User: What chemical problem does a nanobody face on the ribosome hibernation promoting factor from Planctomycetota?

Advisor: The site mixes greasy and charged side chains on strands, beside a helical surface of lysines and glutamines. A binder must cover nonpolar atoms without stranding charges. All structures and binding effects here are computed, not measured, and may be mistaken.

User: Here are the sequences, each numbered sequentially rather than by an antibody scheme.

Target: MTPSGALSVQVSIAVRHGHLSEASQEKLKEKVEKIGRYFDRLMSIEVVVELKNEHIPEVEIMVSAEHKHDFVAHDKADKLFASVDSAVQKIEQQLRKYKEKLQKRHRKAEQRRQDHAEDLPIEG

Starting nanobody: QVQLQESGGGLVQAGGSLRLSCAASGSIFSIPRMGWYRQAPGKQRELLASISYLGSTNYADSVKDRFTISRDNAKNTVYLQINSLKPEDTAVYYCNSLVSYDGDDLENYWGQGTQVTVSS

The predicted pose of the binder on its target:
């Protein structure tokens, strides 16, 4: 029994080659937690912030859902939260497409076997 | 379309080392995750290591003391340094990449494999 994604999803943030203030970390967490409100079967969200070039912060968001379905986005911009917003938008687009696949698969599952192949997981 | 090309395999004596490389080419927007698998005759393909675009790694317990994954994002290339090789490491080693064509869709691509043979 899985709790609602927005209330129970595990979020972790790693910052590399730099530092984020507590306020920035909280703002980042709030933005990525909203991803769970769009799709209620999420298990975890991992965020990596790369600050090696402080003028071009990079953000990677890795979202794990039930049954080893993973969603990954990376982006960079001249401001951290522009990079975050862009990466979040990419994750949301991937989730919308996945939900559309589930709806098509539901119709076919009543009359056919499903494909047996699995995609490469993000985590081994 | 995307193609993965493995290289660096071959015959090596036990205790030796090899460095495997895999270059991705084609119409690529990003490669959020790359990884290495192997398959020995009569066995299932097993994940050895994976690495994300920003360098987060995951290793199978059986190899994490001897294998090191890395990537060069400018070249879209993933590497696997395999050290202290044993005869039981003999297998075909496969590169896998999770590729984004346009930022939205993710597809898995596989290389053809490179043979690693460890003699005792």
């Amino acid at each position: 029994m899985t709790p609602s994604g927005a209330l129970s999803v595990q979020v972790s943030i790693a910052v590399r080659h730099g530092h984020l203030s507590e306020a920035s970390q909280e703002k980042l967490k709030e933005k990525v937690e909203k991803i769970g409100r769009y799709f209620d079967r999420l298990m975890s969200i991992e965020v990596v912030v790369e600050l090696k070039n402080e003028h071009i912060p990079e953000v990677e968001i890795m979202v794990s859902a039930e049954h080893k379905h993973d969603f990954v986005a990376h982006d960079k911009a001249d401001k951290l939260f522009a990079s975050v917003d862009s990466a979040v938008q990419k994750i949301e687009q991937q989730l919308r497409k996945y939900k559309e696949k589930l709806q098509k698969r539901h119709r076919k599952a009543e009359q056919r076997r499903q494909d047996h192949a699995e995609d490469l997981p993000i985590e081994g | 379309q995307v193609q993965l090309q493995e290289s660096g395999g071959g015959l090596v004596q036990a205790g030796g080392s090899l460095r495997l490389s895999c270059a991705a080419s084609g119409s690529i927007f990003s490669i959020p995750r790359m990884g290495w698998y192997r398959q020995a005759p009569g066995k299932q393909r097993e994940l050895l290591a994976s690495i994300s675009y920003l360098g987060s790694t995951n290793y199978a317990d059986s190899v994490k003391d001897r294998f090191t994954i890395s990537r060069d994002n400018a070249k879209n290339t993933v590497y696997l340094q395999i050290n202290s090789l044993k005869p039981e490491d003999t297998a075909v080693y496969y590169c896998n990449s999770l590729v984004s064509y346009d930022g939205d869709d993710l597809e898995n691509y596989w290389g053809q494999g490179t043979q690693v043979t460890v003699s005792s």

The first step is F29→S with Y53→L. Binder F29 grazes target K90, while Y53 lies against target H74 and hydrogen-bonds to E60 through its backbone. True or false: this changes binding very little.

Advisor: True, as predicted. S29 has no steady partner, but L53 keeps both contacts, suggesting leucine can stand in for the ring. The start remains the running best.

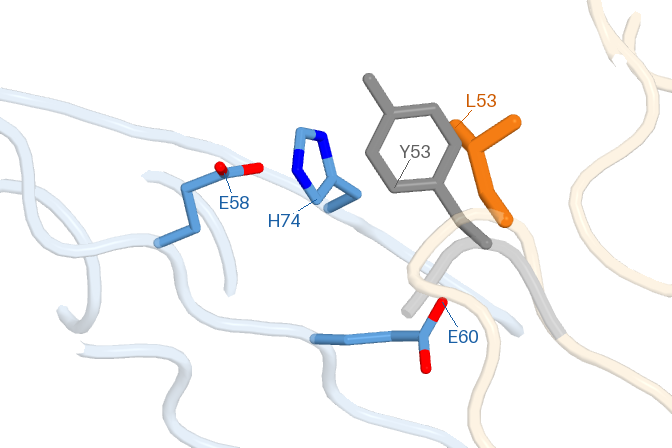
Y53→L beside target E58, E60 and H74, with the old side chain gray, the new orange and target residues blue. In every panel, a dashed line is a polar contact in that particular model; the text follows the consensus of the predictions, so the two can differ.

User: Next come Y53→N and L54→R. In CDR2, L54 nestles among target V48, E50, E58, E60 and H74, its backbone bonding to R16 and E60. True or false: this would favor binding.

Advisor: False; it is predicted to disfavor binding. No reliable pose emerges. Losing two hydrophobic side chains may outweigh any attraction between arginine and the glutamates.

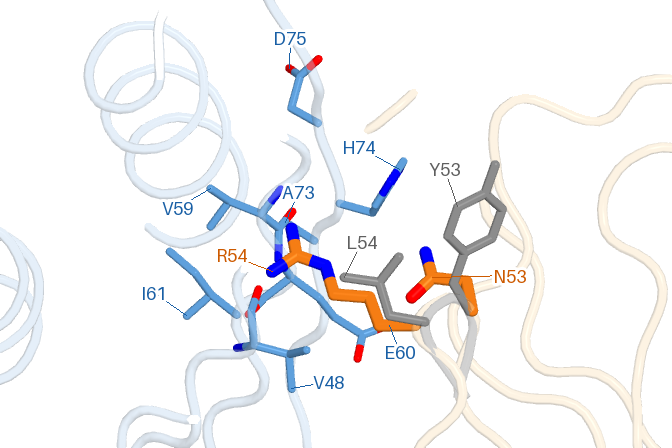
L54→R and Y53→N, overlaid on the earlier pose, near target V48, E60 and H74.

User: S50→F changes a residue without steady target contact, and L54→N changes that nestled leucine. Is affinity likely to rise or fall?

Advisor: It is expected to fall, and the pose is again uncertain. Asparagine may cover the target strands poorly, though the added phenylalanine could also be responsible.

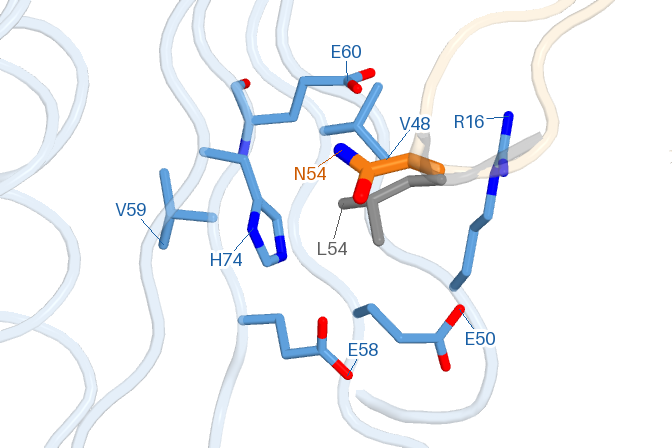
L54→N, overlaid on the earlier pose, among target R16, V48, E50 and E60.

User: In CDR3, N108 has no steady target partner. Would N108→H make the binder better?

Advisor: Probably not; it looks unchanged. The modelled pose shifts, but histidine finds no lasting contact either.

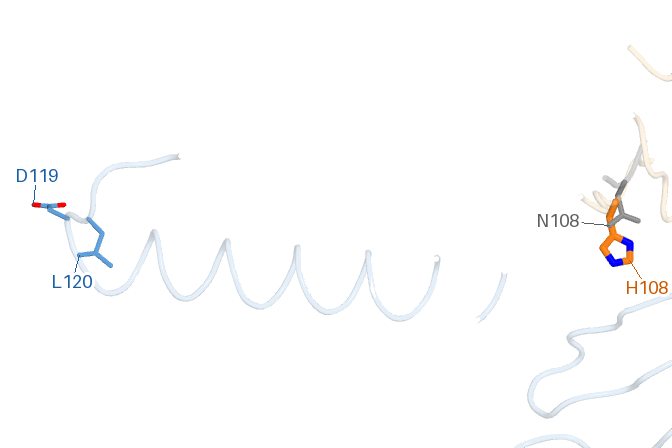
N108→H near target D119 and L120.

User: Take F29→Q and Y53→S, at the positions touching target K90 and H74 respectively. Is this a stronger binder?

Advisor: No, it is predicted to be weaker, with no dependable pose. Serine may be too small to cover target H74, but Q29 is not tested separately. The start is still the running best.

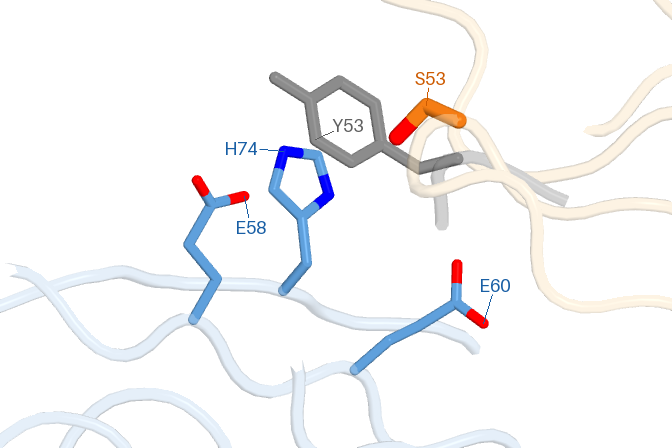
Y53→S near target E58, E60 and H74.

User: D104, in CDR3, only brushes the target's helical Q93, Q94 and K97. Can you tell me whether D104→F damages the interface?

Advisor: No, it likely benefits binding greatly. F104 rests against target K90 and Q93, and its backbone bonds to Q94. Lysine and glutamine have nonpolar stems, which a ring probably covers better than aspartate does. This becomes the running best.

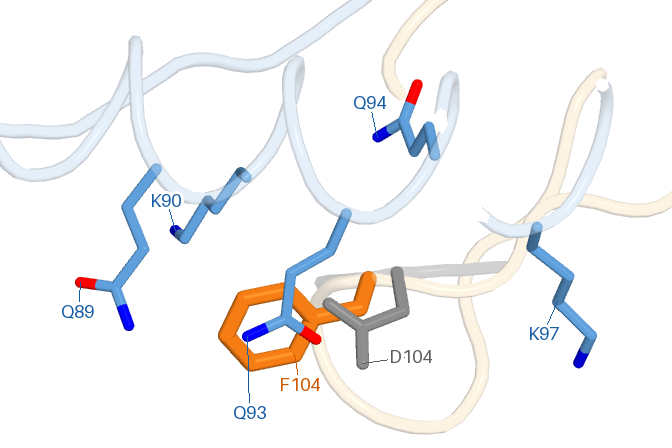
D104→F beside target Q89, K90, Q93, Q94 and K97.

User: With F104 in place, N108 still lacks a partner. True or false: N108→H changes binding very little.

Advisor: True, according to the prediction. Histidine again makes no steady contact, and the running best keeps N108.

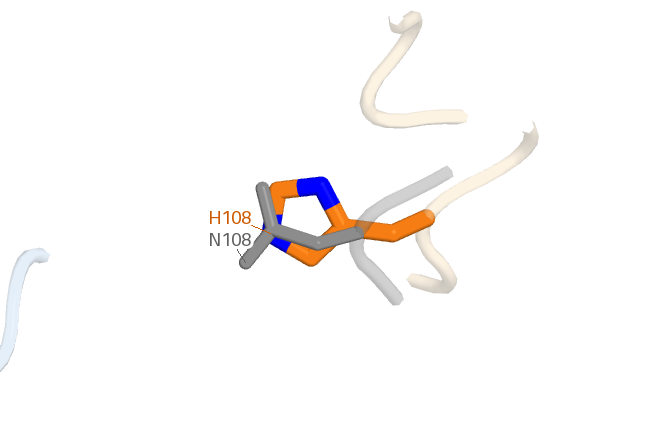
N108→H, with no target residue close enough to draw.

User: Now R33→Y and S56→D. Binder R33 forms a salt bridge with target D70, while S56 hydrogen-bonds to target R16 and touches M62. True or false: this would favor binding.

Advisor: False; predicted binding is far worse, and no pose is trustworthy. Tyrosine cannot form that salt bridge, and aspartate brings negative charge near target E60. Either could be costly.

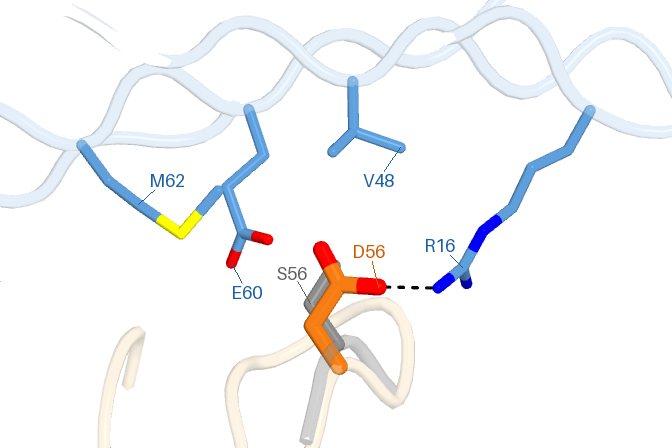
S56→D near target R16, V48, E60 and M62.

User: Consider S30→E, where the CDR1 serine skims target H74, with S56→V, at the serine contacting target R16 and M62. Is affinity likely gained or lost?

Advisor: Likely gained. E30 forms a salt bridge with target K90, and V56 sits against M62, although the hydrogen bonds from position 56 to target R16 and from F104 to target Q94 disappear. The charge pair, the greasier contact or both may compensate. Both replacements enter the running best.

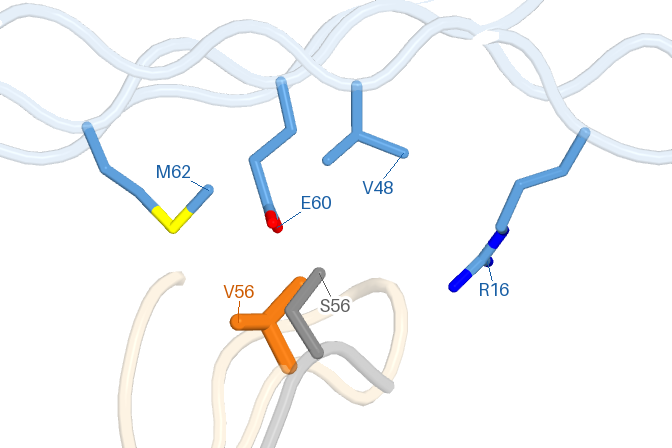
S56→V near target R16, V48, E60 and M62.

User: Would Y53→L with V56→S make it better? The old residues lean on target H74 and M62 respectively.

Advisor: Probably not; it looks worse. L53 keeps the tyrosine's contacts, and S56 touches target M62 and regains the bond to R16. Since leucine seemed tolerated earlier, I suspect valine's nonpolar surface is worth more than that bond.

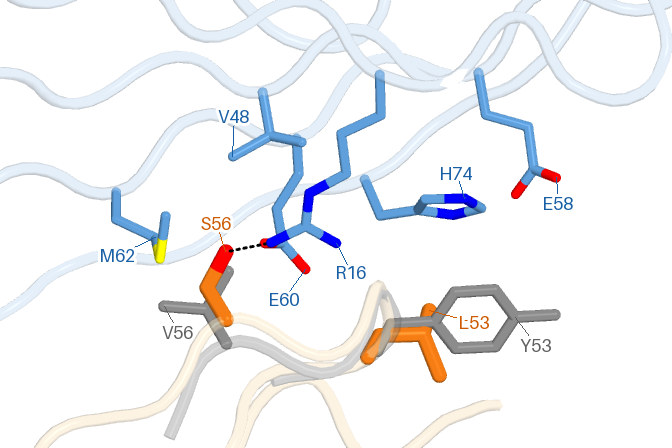
V56→S and Y53→L near target R16, E60, M62 and H74.

User: The next step pairs L98→F with F104→Y. L98 grazes target V72, and F104 now covers target Q89, K90 and Q93. Is this variant stronger?

Advisor: No, it is predicted to bind about as well. F98 only skims target D70 and V72. Y104 loses target Q89 but keeps K90 and Q93, and its backbone bonds to Q94. Either ring seems to suit the helix, and the running best stands.

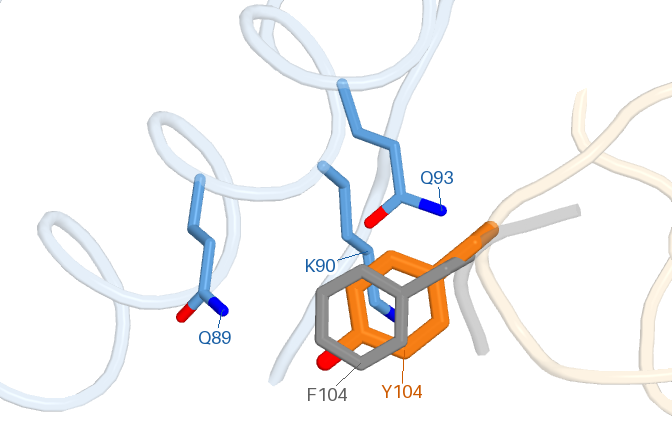
F104→Y against target Q89, K90 and Q93.

User: Do Y53→N and G103→S damage the interface? Y53 covers target H74, and G103 is only just in contact with target K90.

Advisor: Yes, binding likely suffers. S103 gains a fuller contact with target K90 and a backbone bond to Q94. However, N53 retains only its backbone bond to target E60, and F104 leaves target Q89. Uncovering H74 is a plausible cause, though not an isolated one.

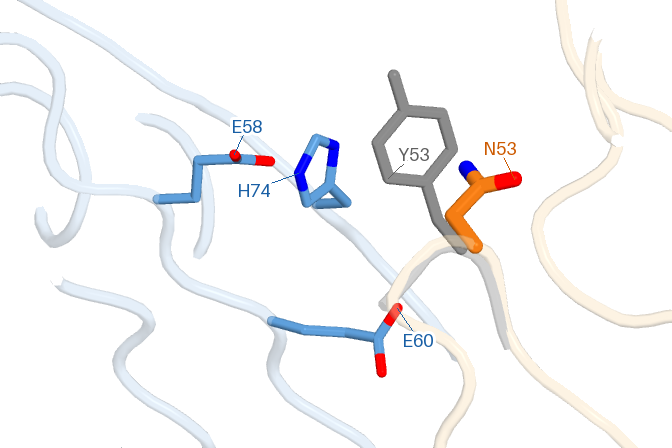
Y53→N near target E58, E60 and H74.

User: Now P32→L with N108→H. P32, in CDR1, rests on target V72, and N108 has no steady contact. True or false: binding changes very little.

Advisor: False; predicted binding improves. L32 stays on target V72, H108 hydrogen-bonds to target D70, and R33 bonds to the backbone of target H69. E30 trades target K90 for packing and a hydrogen bond with H74. Histidine alone made no difference earlier, so leucine may reseat the loops, but it is never tested alone. Both join the running best.

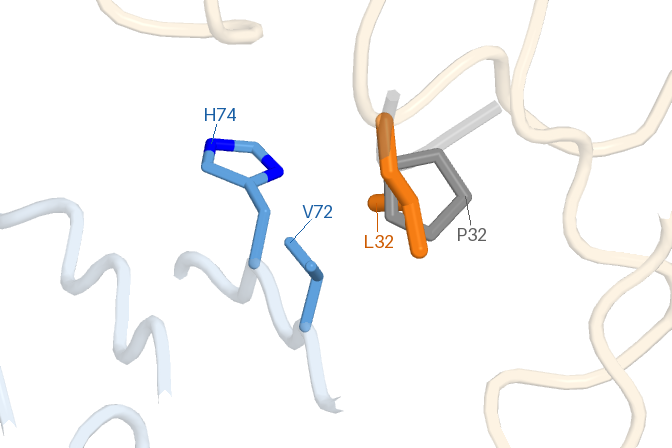
P32→L beside target V72 and H74.

User: L32→F changes that contact with target V72, and S52→Y changes a serine hydrogen-bonded to target E60. True or false: this would favor binding.

Advisor: False; it is expected to disfavor binding strongly. F32 spreads over target V72, A73 and H74, and Y52 reaches M62 and V72. Yet the bonds from position 52 to target E60, R33 to target H69 and H108 to target D70 vanish. The rings may wedge the surfaces apart.

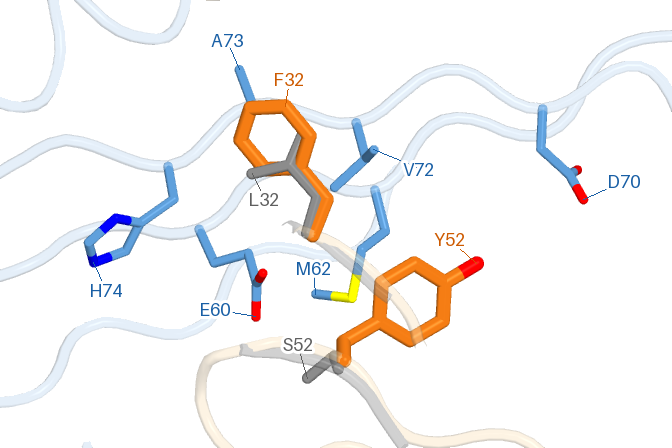
L32→F and S52→Y near target E60, M62, V72 and H74.

User: Assess E30→R with D105→E for a gain or loss of affinity. E30 packs against and bonds to target H74, and D105 forms a salt bridge with target K97.

Advisor: A loss is likely. E105 keeps the bridge and R30 the hydrogen bond, but the packing against target H74 goes, as does R33's bond to target H69. Arginine may be unwelcome near target K90, or the longer acid may shift CDR3.

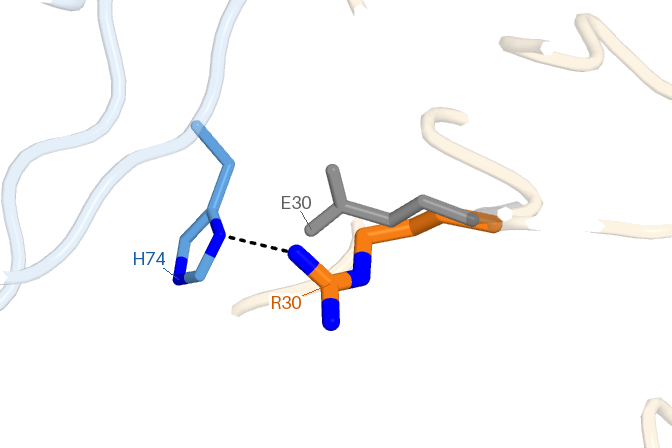
E30→R beside target H74.

User: Would Y53→L alone make the binder better? The tyrosine still contacts target H74 and E60.

Advisor: Probably not; it looks unchanged. Leucine preserves both contacts, though E30 and L54 lose some packing. This supports blaming V56→S for the earlier predicted loss. The running best keeps Y53.

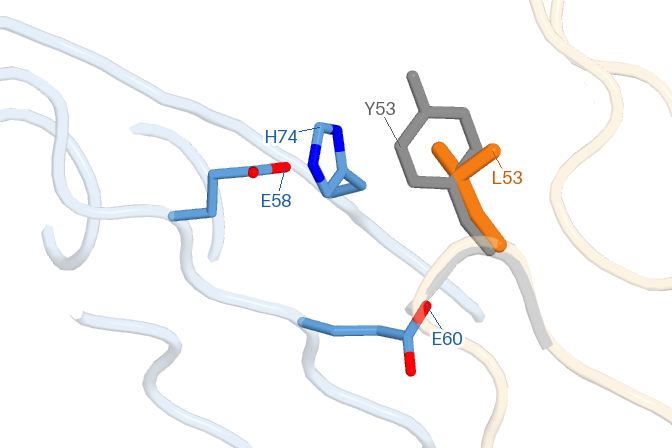
Y53→L near target E58, E60 and H74.

User: S52→K replaces the serine bonded to target E60. Is this a stronger binder?

Advisor: No, it is predicted to be far weaker. K52 presses against target E60 and M62 without forming a salt bridge. V56 loses target M62, and R33 and H108 lose their bonds to the target loop. As with tyrosine, there seems to be too little room.

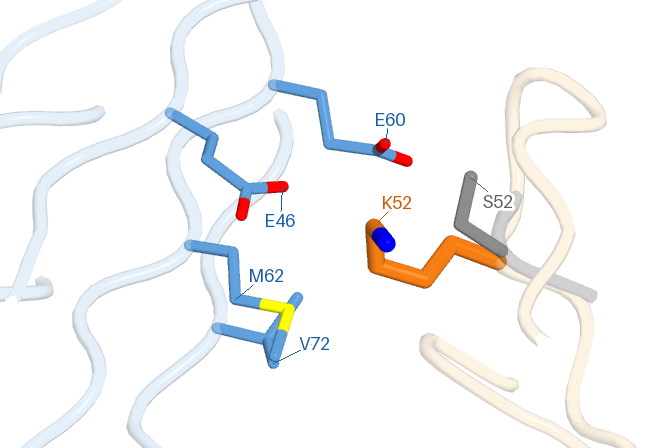
S52→K near target E46, E60, M62 and V72.

User: D105 pairs with target K97. Does D105→G damage the interface?

Advisor: Yes, binding likely suffers. Glycine makes no steady contact, and the bonds from R33 and H108 to the target loop also go. The salt bridge probably helps hold CDR3 in place, and glycine may loosen it further.

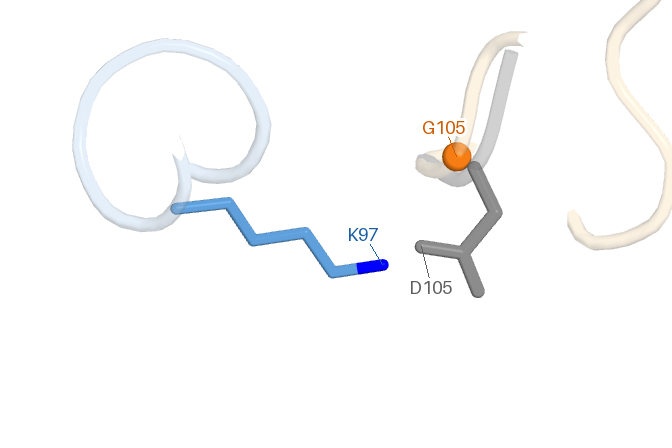
D105→G near target K97.

User: Which design is best overall, and what does this target want?

Advisor: The best carries S30→E, P32→L, S56→V, D104→F and N108→H. Its modelled interface is confident, and it is predicted to bind far better than the start.

Final nanobody: QVQLQESGGGLVQAGGSLRLSCAASGSIFEILRMGWYRQAPGKQRELLASISYLGVTNYADSVKDRFTISRDNAKNTVYLQINSLKPEDTAVYYCNSLVSYDGFDLEHYWGQGTQVTVSS

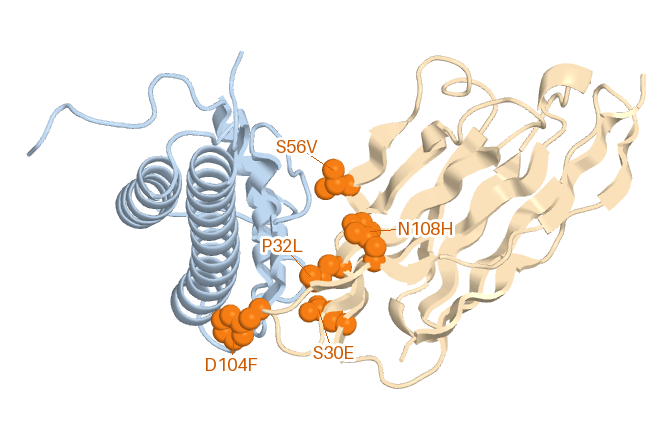
The final complex, target pale blue and binder pale orange, with changed side chains as orange spheres.

On the target helix, the predictions favor an aromatic ring at binder position 104, over K90 and Q93, and aspartate at 105 facing K97. On the strands, they favor a small hydrogen-bonding serine at 52 for target E60, tyrosine or leucine at 53 for H74, leucine at 54 among V48 and the glutamates, and valine at 56 for M62.

With less certainty, since these changed only alongside others in the designs that moved, they favor binder E30 against target H74, L32 against V72, and R33 and H108 bonding to the loop at H69 and D70.

They argue against bulk at 52, glycine at 105 and, from paired replacements, polar side chains at 53 and 54. Neither extra contacts nor a nearby opposite charge guarantees a predicted gain when a side chain does not fit.